Binder variants against a bacterial cytokinin riboside 5'-monophosphate phosphoribohydrolase

The target is bacterial cytokinin riboside 5'-monophosphate phosphoribohydrolase: MDERQYVIDSLSIEESWRVFRIMAEFVDAIETMSKVKNAVTVFGSARVKAGDKYYQKAEKLGLLLAKNGFNVITGGGPGIMEAANKGAAEGGAKSVGMNIRLPFEQKPNTYANMQVDYKYFFIRKVMFVKYAVAYVIMPGGFGTMDELFEALTLIQTRRIKSFPVILMGSEYWSGLIDWLRSNMLSDDKISPADLDFMQIIDDPEEVVKHIKKYIII

The starting design is a 71-residue minibinder: MITFEEFKKLYERKGLKSPQEYLIALAKRNKKDFEKILNNADLVSEEIREIVREIAREQIESADYLLGKLQ

Here is the predicted structure of the unmutated complex.
């Protein structure tokens, strides 16, 4: 009796279909994203409007990244994501939207020039990091915080490899950083110094300069 | 735009009391998900399979490293 066959046969019908869908999504994502080099992932609020200063900063950042040879990845939604995609496309870069395709989700923005669709959030989160050389996180909602914590988890094993994580919006992010430092002091576990890889930089031009210190393209 | 205080409330609503507890829960979830991916990597073509395995191993290793530091 083959134990491998028993494992397969013991899966519920629903779990078997879920595994196939997950693996298909992985294949689609890998095929598409293998074409994207030197990308910077940009996150932020989906609710920010075009007149907002952070929309304008995100658009400028996308353009500056493109002008400096970087491609741009976002979650493909409106607000900050749209602005970064818009700037990157205007600068001639690959402007990637990694969309979530679930009922009642936001429609993809129209400025990304490459699209990848996901039903599984954890696959999308891996692809944000796998195909990025840096992370820029602007002020945002609950989903943006989730992306920050996911990135912290993934980066810990890359302590000897450069992976810049930049927080834009010091008036917003200083509260979080203070909270993390105050609450992560524990005997022998994690120190505030373990968070030093994150940099708060408000100026899009200084963000690009910072990334270029670590990424030669 | 959600404020930091609103984020804290959502975080506490999940029953988590510290950033450390949140990171532990996240690492455990990632490990579980990617162990499932690794165990089923034979479902994809040989050409893609090693890429999938590499991704899954990196995620599991990252989770184990973080759990070892925090627990």
């Amino acid at each position: 009796m083959d134990e491998r066959q028993y494992v397969i046969d013991s899966l519920s019908i629903e779990e078997s279909w879920r595994v196939f869908r997950i693996m298909a999504e992985f294949v689609d994502a890998i095929e598409t994203m293998s074409k994207v080099k030197n990308a910077v992932t940009v996150f932020g609020s989906a609710r920010v409007k075009a007149g907002d200063k952070y929309y304008q900063k995100a658009e400028k950042l996308g353009l500056l990244l493109a002008k400096n040879g970087f491609n741009v990845i976002t979650g493909g939604g409106p607000g900050i994501m749209e602005a970064a995609n818009k700037g990157a496309a205007e600068g001639g870069a690959k402007s990637v939207g990694m969309n979530i395709r679930l009922p009642f989700e936001q429609k993809p923005n129209t400025y990304a020039n490459m699209q990848v669709d996901y039903k599984y959030f954890f696959i999308r989160k891996v692809m944000f990091v796998k195909y990025a050389v840096a992370y820029v996180i602007m002020p945002g909602g609950f989903g943006t915080m989730d992306e920050l914590f996911e990135a912290l988890t993934l980066i810990q094993t890359r302590r000897i490899k450069s992976f810049p994580v930049i927080l834009m919006g010091s008036e917003y992010w200083s509260g979080l950083i203070d909270w993390l430092r105050s609450n992560m002091l524990s005997d022998d576990k994690i120190s505030p110094a373990d968070l030093d890889f994150m940099q708060i930089i408000d100026d899009p031009e200084e963000v690009v300069k910072h990334i270029k210190k670590y990424i030669i393209i | 735009m959600i404020t930091f205080e609103e984020f804290k409330k959502l975080y506490e609503r999940k029953g988590l009391k510290s950033p450390q507890e949140y990171l532990i829960a996240l690492a455990k979830r990632n490990k579980k998900d990617f162990e499932k991916i690794l165990n089923n990597a034979d479902l994809v073509s040989e050409e893609i399979r090693e890429i999938v395995r590499e991704i899954a191993r990196e995620q599991i290793e990252s989770a184990d490293y973080l759990l070892g530091k925090l627990q």

All structures and effects on binding are computed, and none has been tested experimentally.

Is V44W tolerated without loss of affinity? V44 lies in a loop of the starting binder, which has no reliably modeled pose and so no assignable contacts. No, predicted affinity is lost. The bulkier tryptophan yields no dependable pose either. The start remains the parent, the best design so far, on which each step builds.

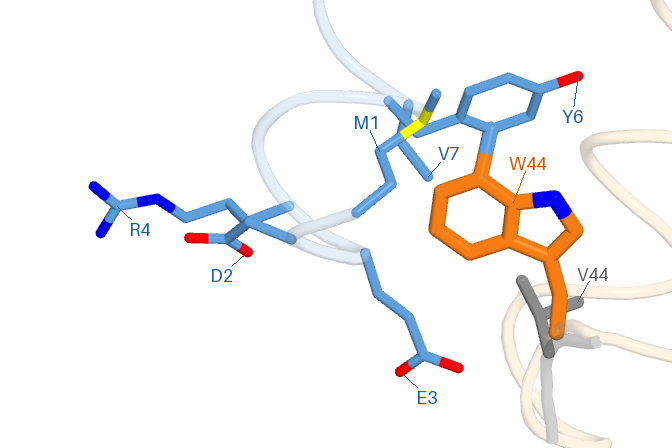
V44W near target M1, D2, E3, R4, Y6 and V7, with the parent overlaid on the new pose, the old side chain gray, the new one orange and target residues blue. Each close-up shows one of several predicted models, with close polar atoms joined by dashes; the text counts only contacts that most of the models share.

L23R: keep or toss, binding-wise? This mutation gives the binder's second helix a positive charge in place of a leucine with no known partners. Either; predicted binding is about the same. The pose stays uncertain, and the parent retains leucine.

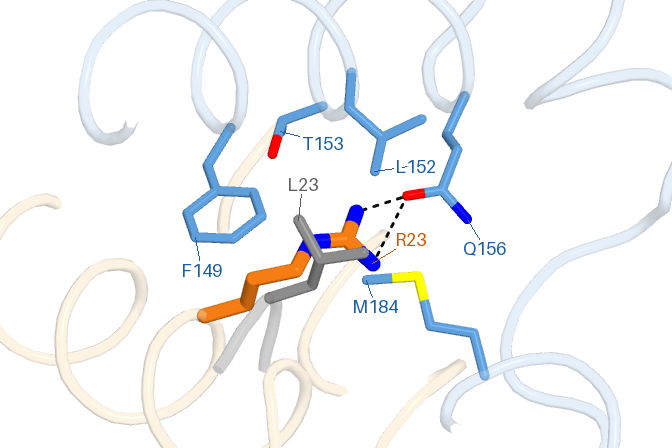
L23R with target F149, L152, T153, Q156 and M184.

True or false: A41M/E58Q would boost affinity? It enlarges an alanine in the binder's second helix and neutralizes a glutamate in the third, neither with established contacts. False; predicted affinity goes down. No trustworthy interface emerges to explain why.

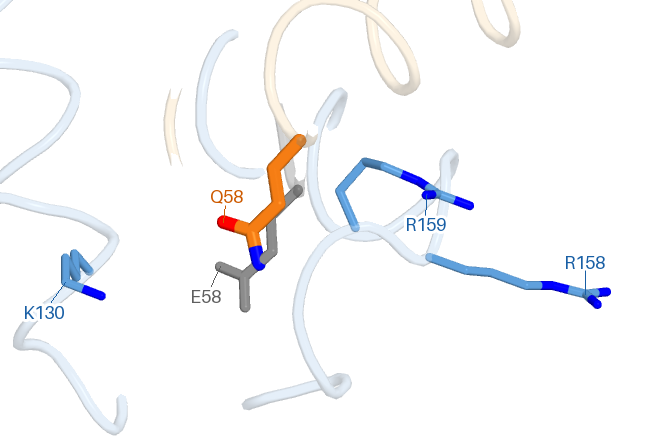
E58Q with target K130, R158 and R159.

Can P19N/K69E out-bind the parent? It replaces a rigid proline in the binder's second helix and reverses a charge in the third, both with unknown partners. No, it is predicted to fall short. Its placement is too uncertain to suggest a cause.

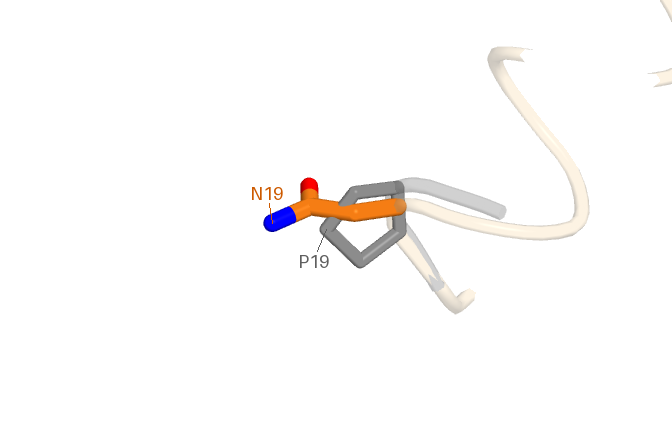
P19N, with the parent overlaid on the new pose and no target residue close enough to draw.

Verdict on N30M/S62I? Polar residues in the binder's second and third helices, with no defined contacts, become hydrophobic. Detrimental, by prediction. The added nonpolar surface does not settle the binder on the target.

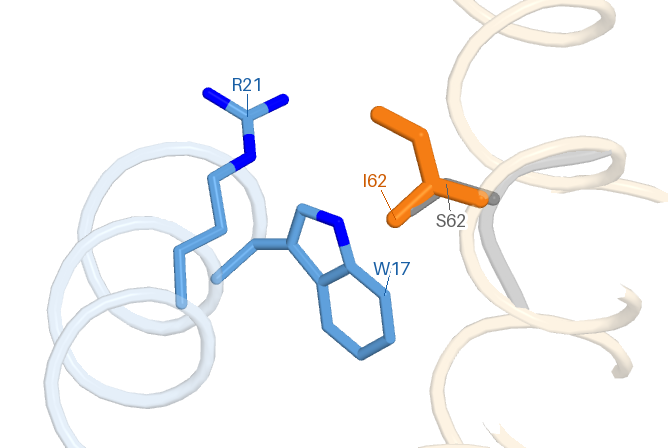
S62I with target W17 and R21, the parent overlaid on the new pose.

What is the call on R29Y: keep, cut, or indifferent? An aromatic ring replaces a charged side chain, its partners unknown, in the binder's second helix. Cut; modeled binding worsens. The pose remains unresolved, as does the reason.

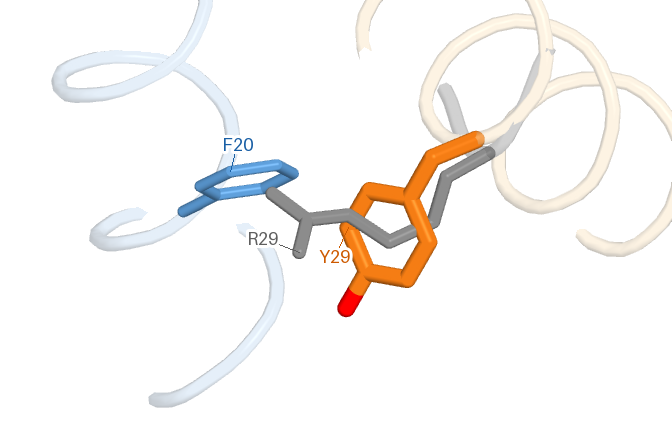
R29Y with target F20, the parent overlaid on the new pose.

Is F34I/K69S tolerated without loss of affinity? The binder gives up a ring in its second helix and a charge in its third, neither with a known contact. No, computed affinity drops. There is no credible pose to interpret, and either mutation could be responsible.

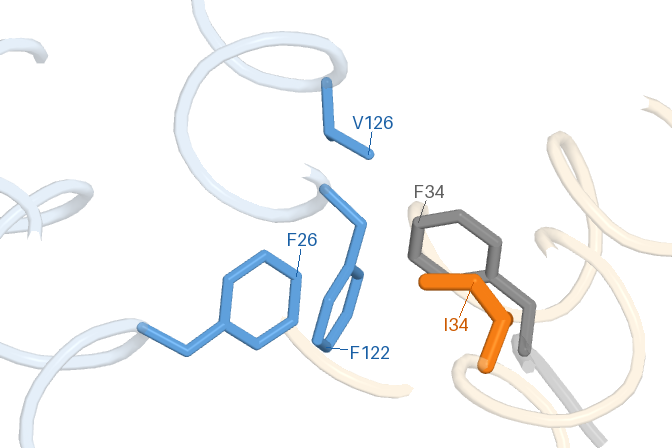
F34I with target F26, F122 and V126.

Y22F/L43W: keep or toss? Within the binder's second helix, whose contacts are undefined, this removes a hydroxyl and adds a large ring. Toss; binding is expected to worsen. The variant also lacks a firm pose, and the start is still the parent.

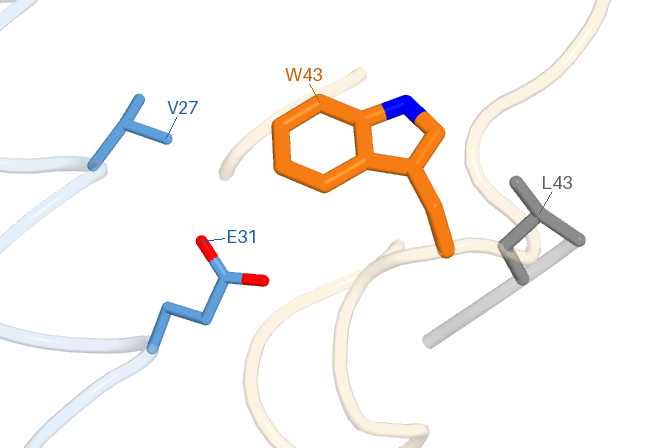
L43W with target V27 and E31, the parent overlaid on the new pose.

True or false: F4P/K36F would boost affinity? Proline enters near the beginning of the binder's first helix and phenylalanine replaces a lysine in the second; neither old residue has assignable contacts. True, predicted affinity rises greatly, and this becomes the parent. The binder now has a well-defined pose, with P4 against target W179 and F36 against target V19 and I22. Proline often suits a helix's first turn, and phenylalanine probably matches that nonpolar patch better than lysine, but the step cannot separate their contributions.

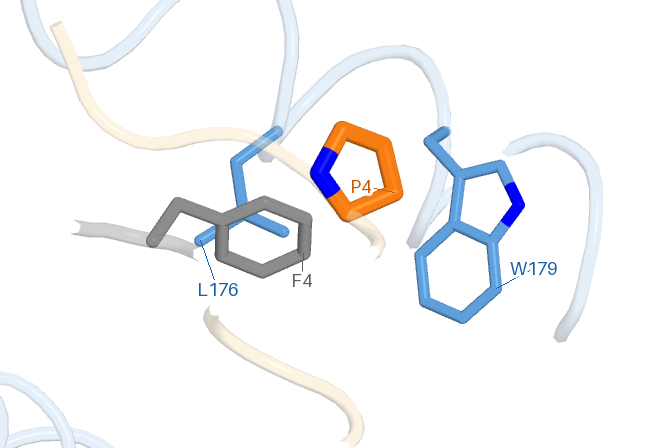
F4P with target L176 and W179, the parent overlaid on the new pose.

Can I2S out-bind the parent? In the binder's opening loop, I2 rests against target M145, Y172, W173 and L176 and shares a backbone hydrogen bond with Y172. Yes, it is predicted to, and the mutation is carried forward. S2 makes no lasting contact, but binder T3 now meets target M145 and Y172 and hydrogen-bonds to the latter's backbone, while binder P19 loses touch with target F149. The chain's beginning may sit more comfortably with position 3 on this patch.

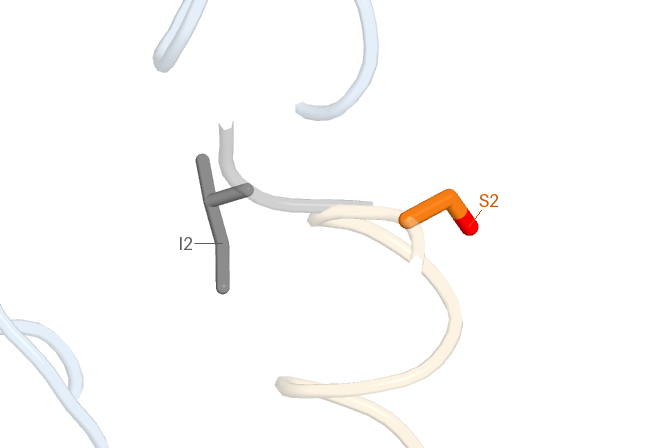
I2S, with the parent overlaid on the new pose and no target residue near enough to show.

Verdict on Q20L/N30M? In the binder's second helix, Q20 hydrogen-bonds to target D187 and the backbone of N183 and leans on M184, while binder N30 only grazes target T153 and L154. Strongly detrimental in the prediction, so the parent stands. The defined pose disappears. Leucine's side chain cannot replace glutamine's hydrogen bonds, a plausible cause, though N30M may also contribute.

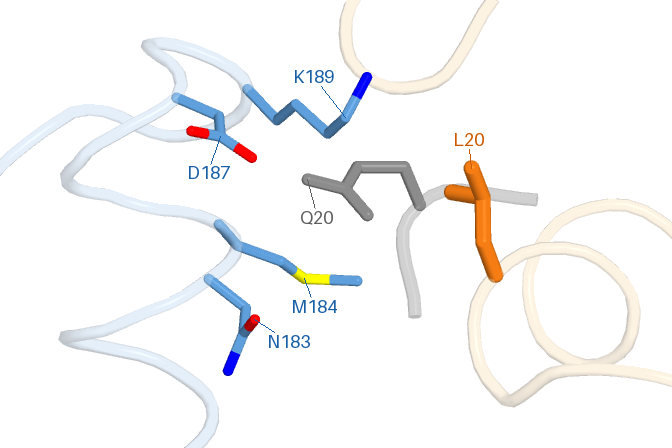
Q20L with target N183, M184, D187 and K189.

What is the call on Y22K/L26D: keep, cut, or indifferent? In the binder's second helix, Y22 hydrogen-bonds to target D146 and touches F149, while binder L26 lies against target F149, E150 and T153. Cut; predicted binding is far worse. K22 forms a salt bridge with target D146, but D26 holds no stable contact. Binder T3 loses its grip on target M145 and Y172, although binder Q20 and Y65 reach target K189 and T157, respectively. Uncovering the target's F149 and placing an acid near its E150 probably cost more than the salt bridge returns.

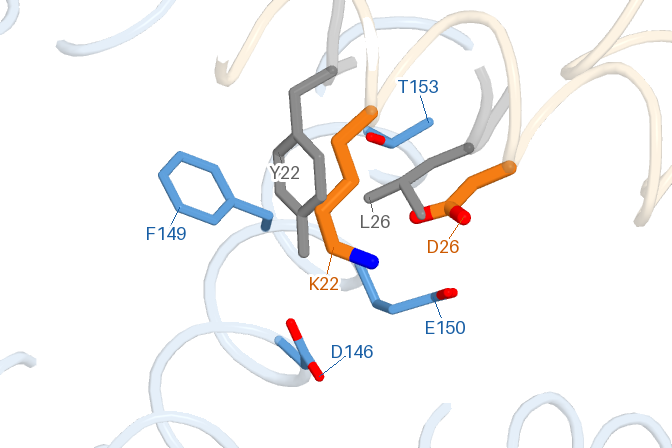
Y22K/L26D with target D146, F149, E150 and T153.

Is T3A/F34L tolerated without loss of affinity? T3, in the binder's first helix, touches target M145, Y172 and L176 and hydrogen-bonds to the Y172 backbone; F34, in its second, contacts target F26, F122 and V126. Yes, predicted affinity even improves, and both mutations join the parent. A3 bonds backbone to backbone with target Y172 and nestles against Y172, W173 and L176, while L34 keeps only target V126. Binder E6 gains contact with target G141 and F142, including a hydrogen bond to the F142 backbone. Binder F7 leaves target L176, and binder Q59 loses its bond to target L154. A better-seated first helix may explain the gain, but neither mutation is tested alone.

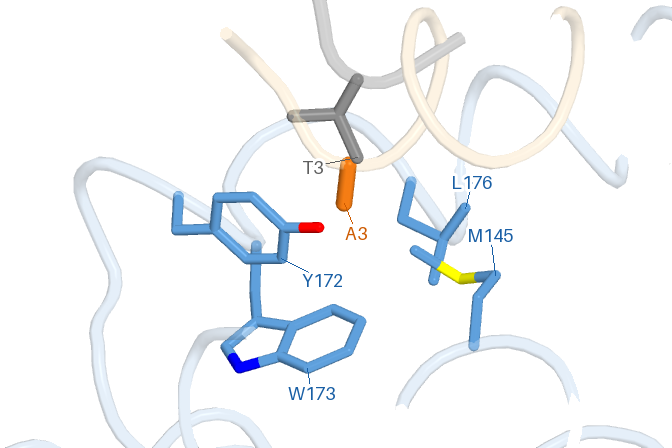
T3A with target M145, Y172, W173 and L176.

P19S: keep or toss? Early in the binder's second helix, P19 sits against target W179, L180, N183 and M184. Toss; modeled binding worsens sharply. No reliable pose remains. Small, polar serine probably supplies neither the nonpolar surface nor the rigidity of proline. The earlier setback with P19N/K69E is consistent with this, though it does not isolate the position.

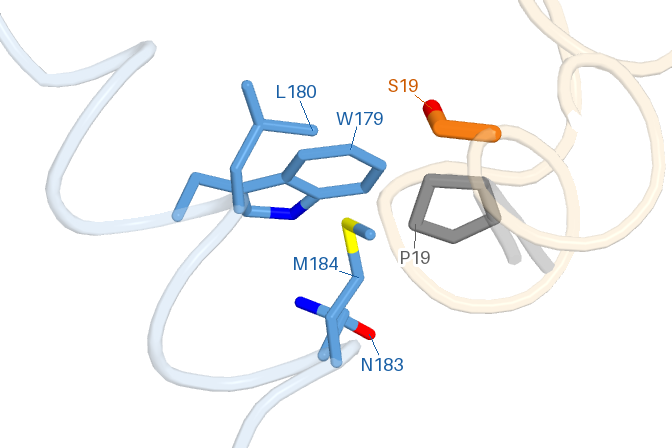
P19S with target W179, L180, N183 and M184, the variant overlaid on the parent's pose.

True or false: I48Y would boost affinity? I48, in a binder loop, touches target V27 and I30. False; predicted affinity stays about level, and the parent is retained. Tyrosine keeps both contacts and reaches target E31, while binder L43 loses target F20. The gain and loss may cancel.

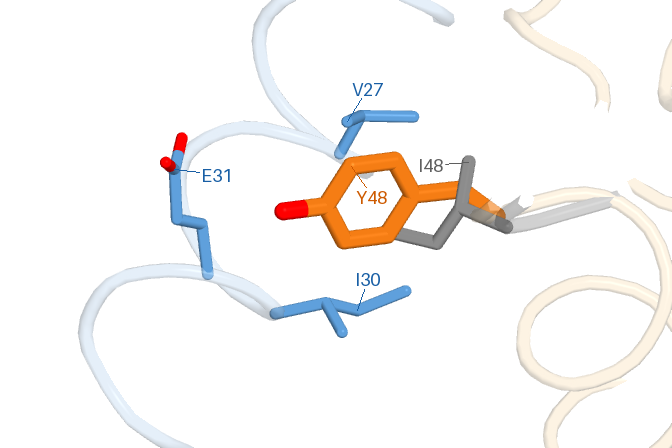
I48Y with target V27, I30 and E31.

The best design overall carries I2S/T3A/F4P/F34L/K36F and is predicted to bind far better than the start: MSAPEEFKKLYERKGLKSPQEYLIALAKRNKKDLEFILNNADLVSEEIREIVREIAREQIESADYLLGKLQ

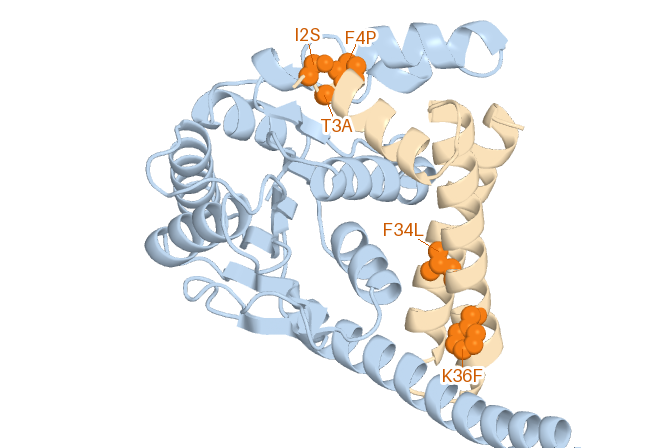
The final complex, with the target pale blue, the binder pale orange and side chains that differ from the start as orange spheres.

What does this target want from a binder? The predictions favor nonpolar side chains over its hydrophobic helical surfaces. The clearest case is binder P19 against target W179, L180 and M184. Paired mutations also support proline at binder position 4 beside target W179, phenylalanine at 36 on target V19 and I22, and alanine at 3 beside target Y172 together with leucine at 34 on target V126. Serine is favored over isoleucine at binder position 2, while 48 accepts isoleucine or tyrosine.

The predictions also favor keeping binder Y22 and L26 over target F149, with polar side chains at binder positions 20 and 30, although these too are tested only in pairs. In the final model, binder N30 hydrogen-bonds to target K125, E150 and T153. The changes to avoid are making binder 22 and 26 both charged, making 20 and 30 both hydrophobic, and trading P19 for a small polar residue.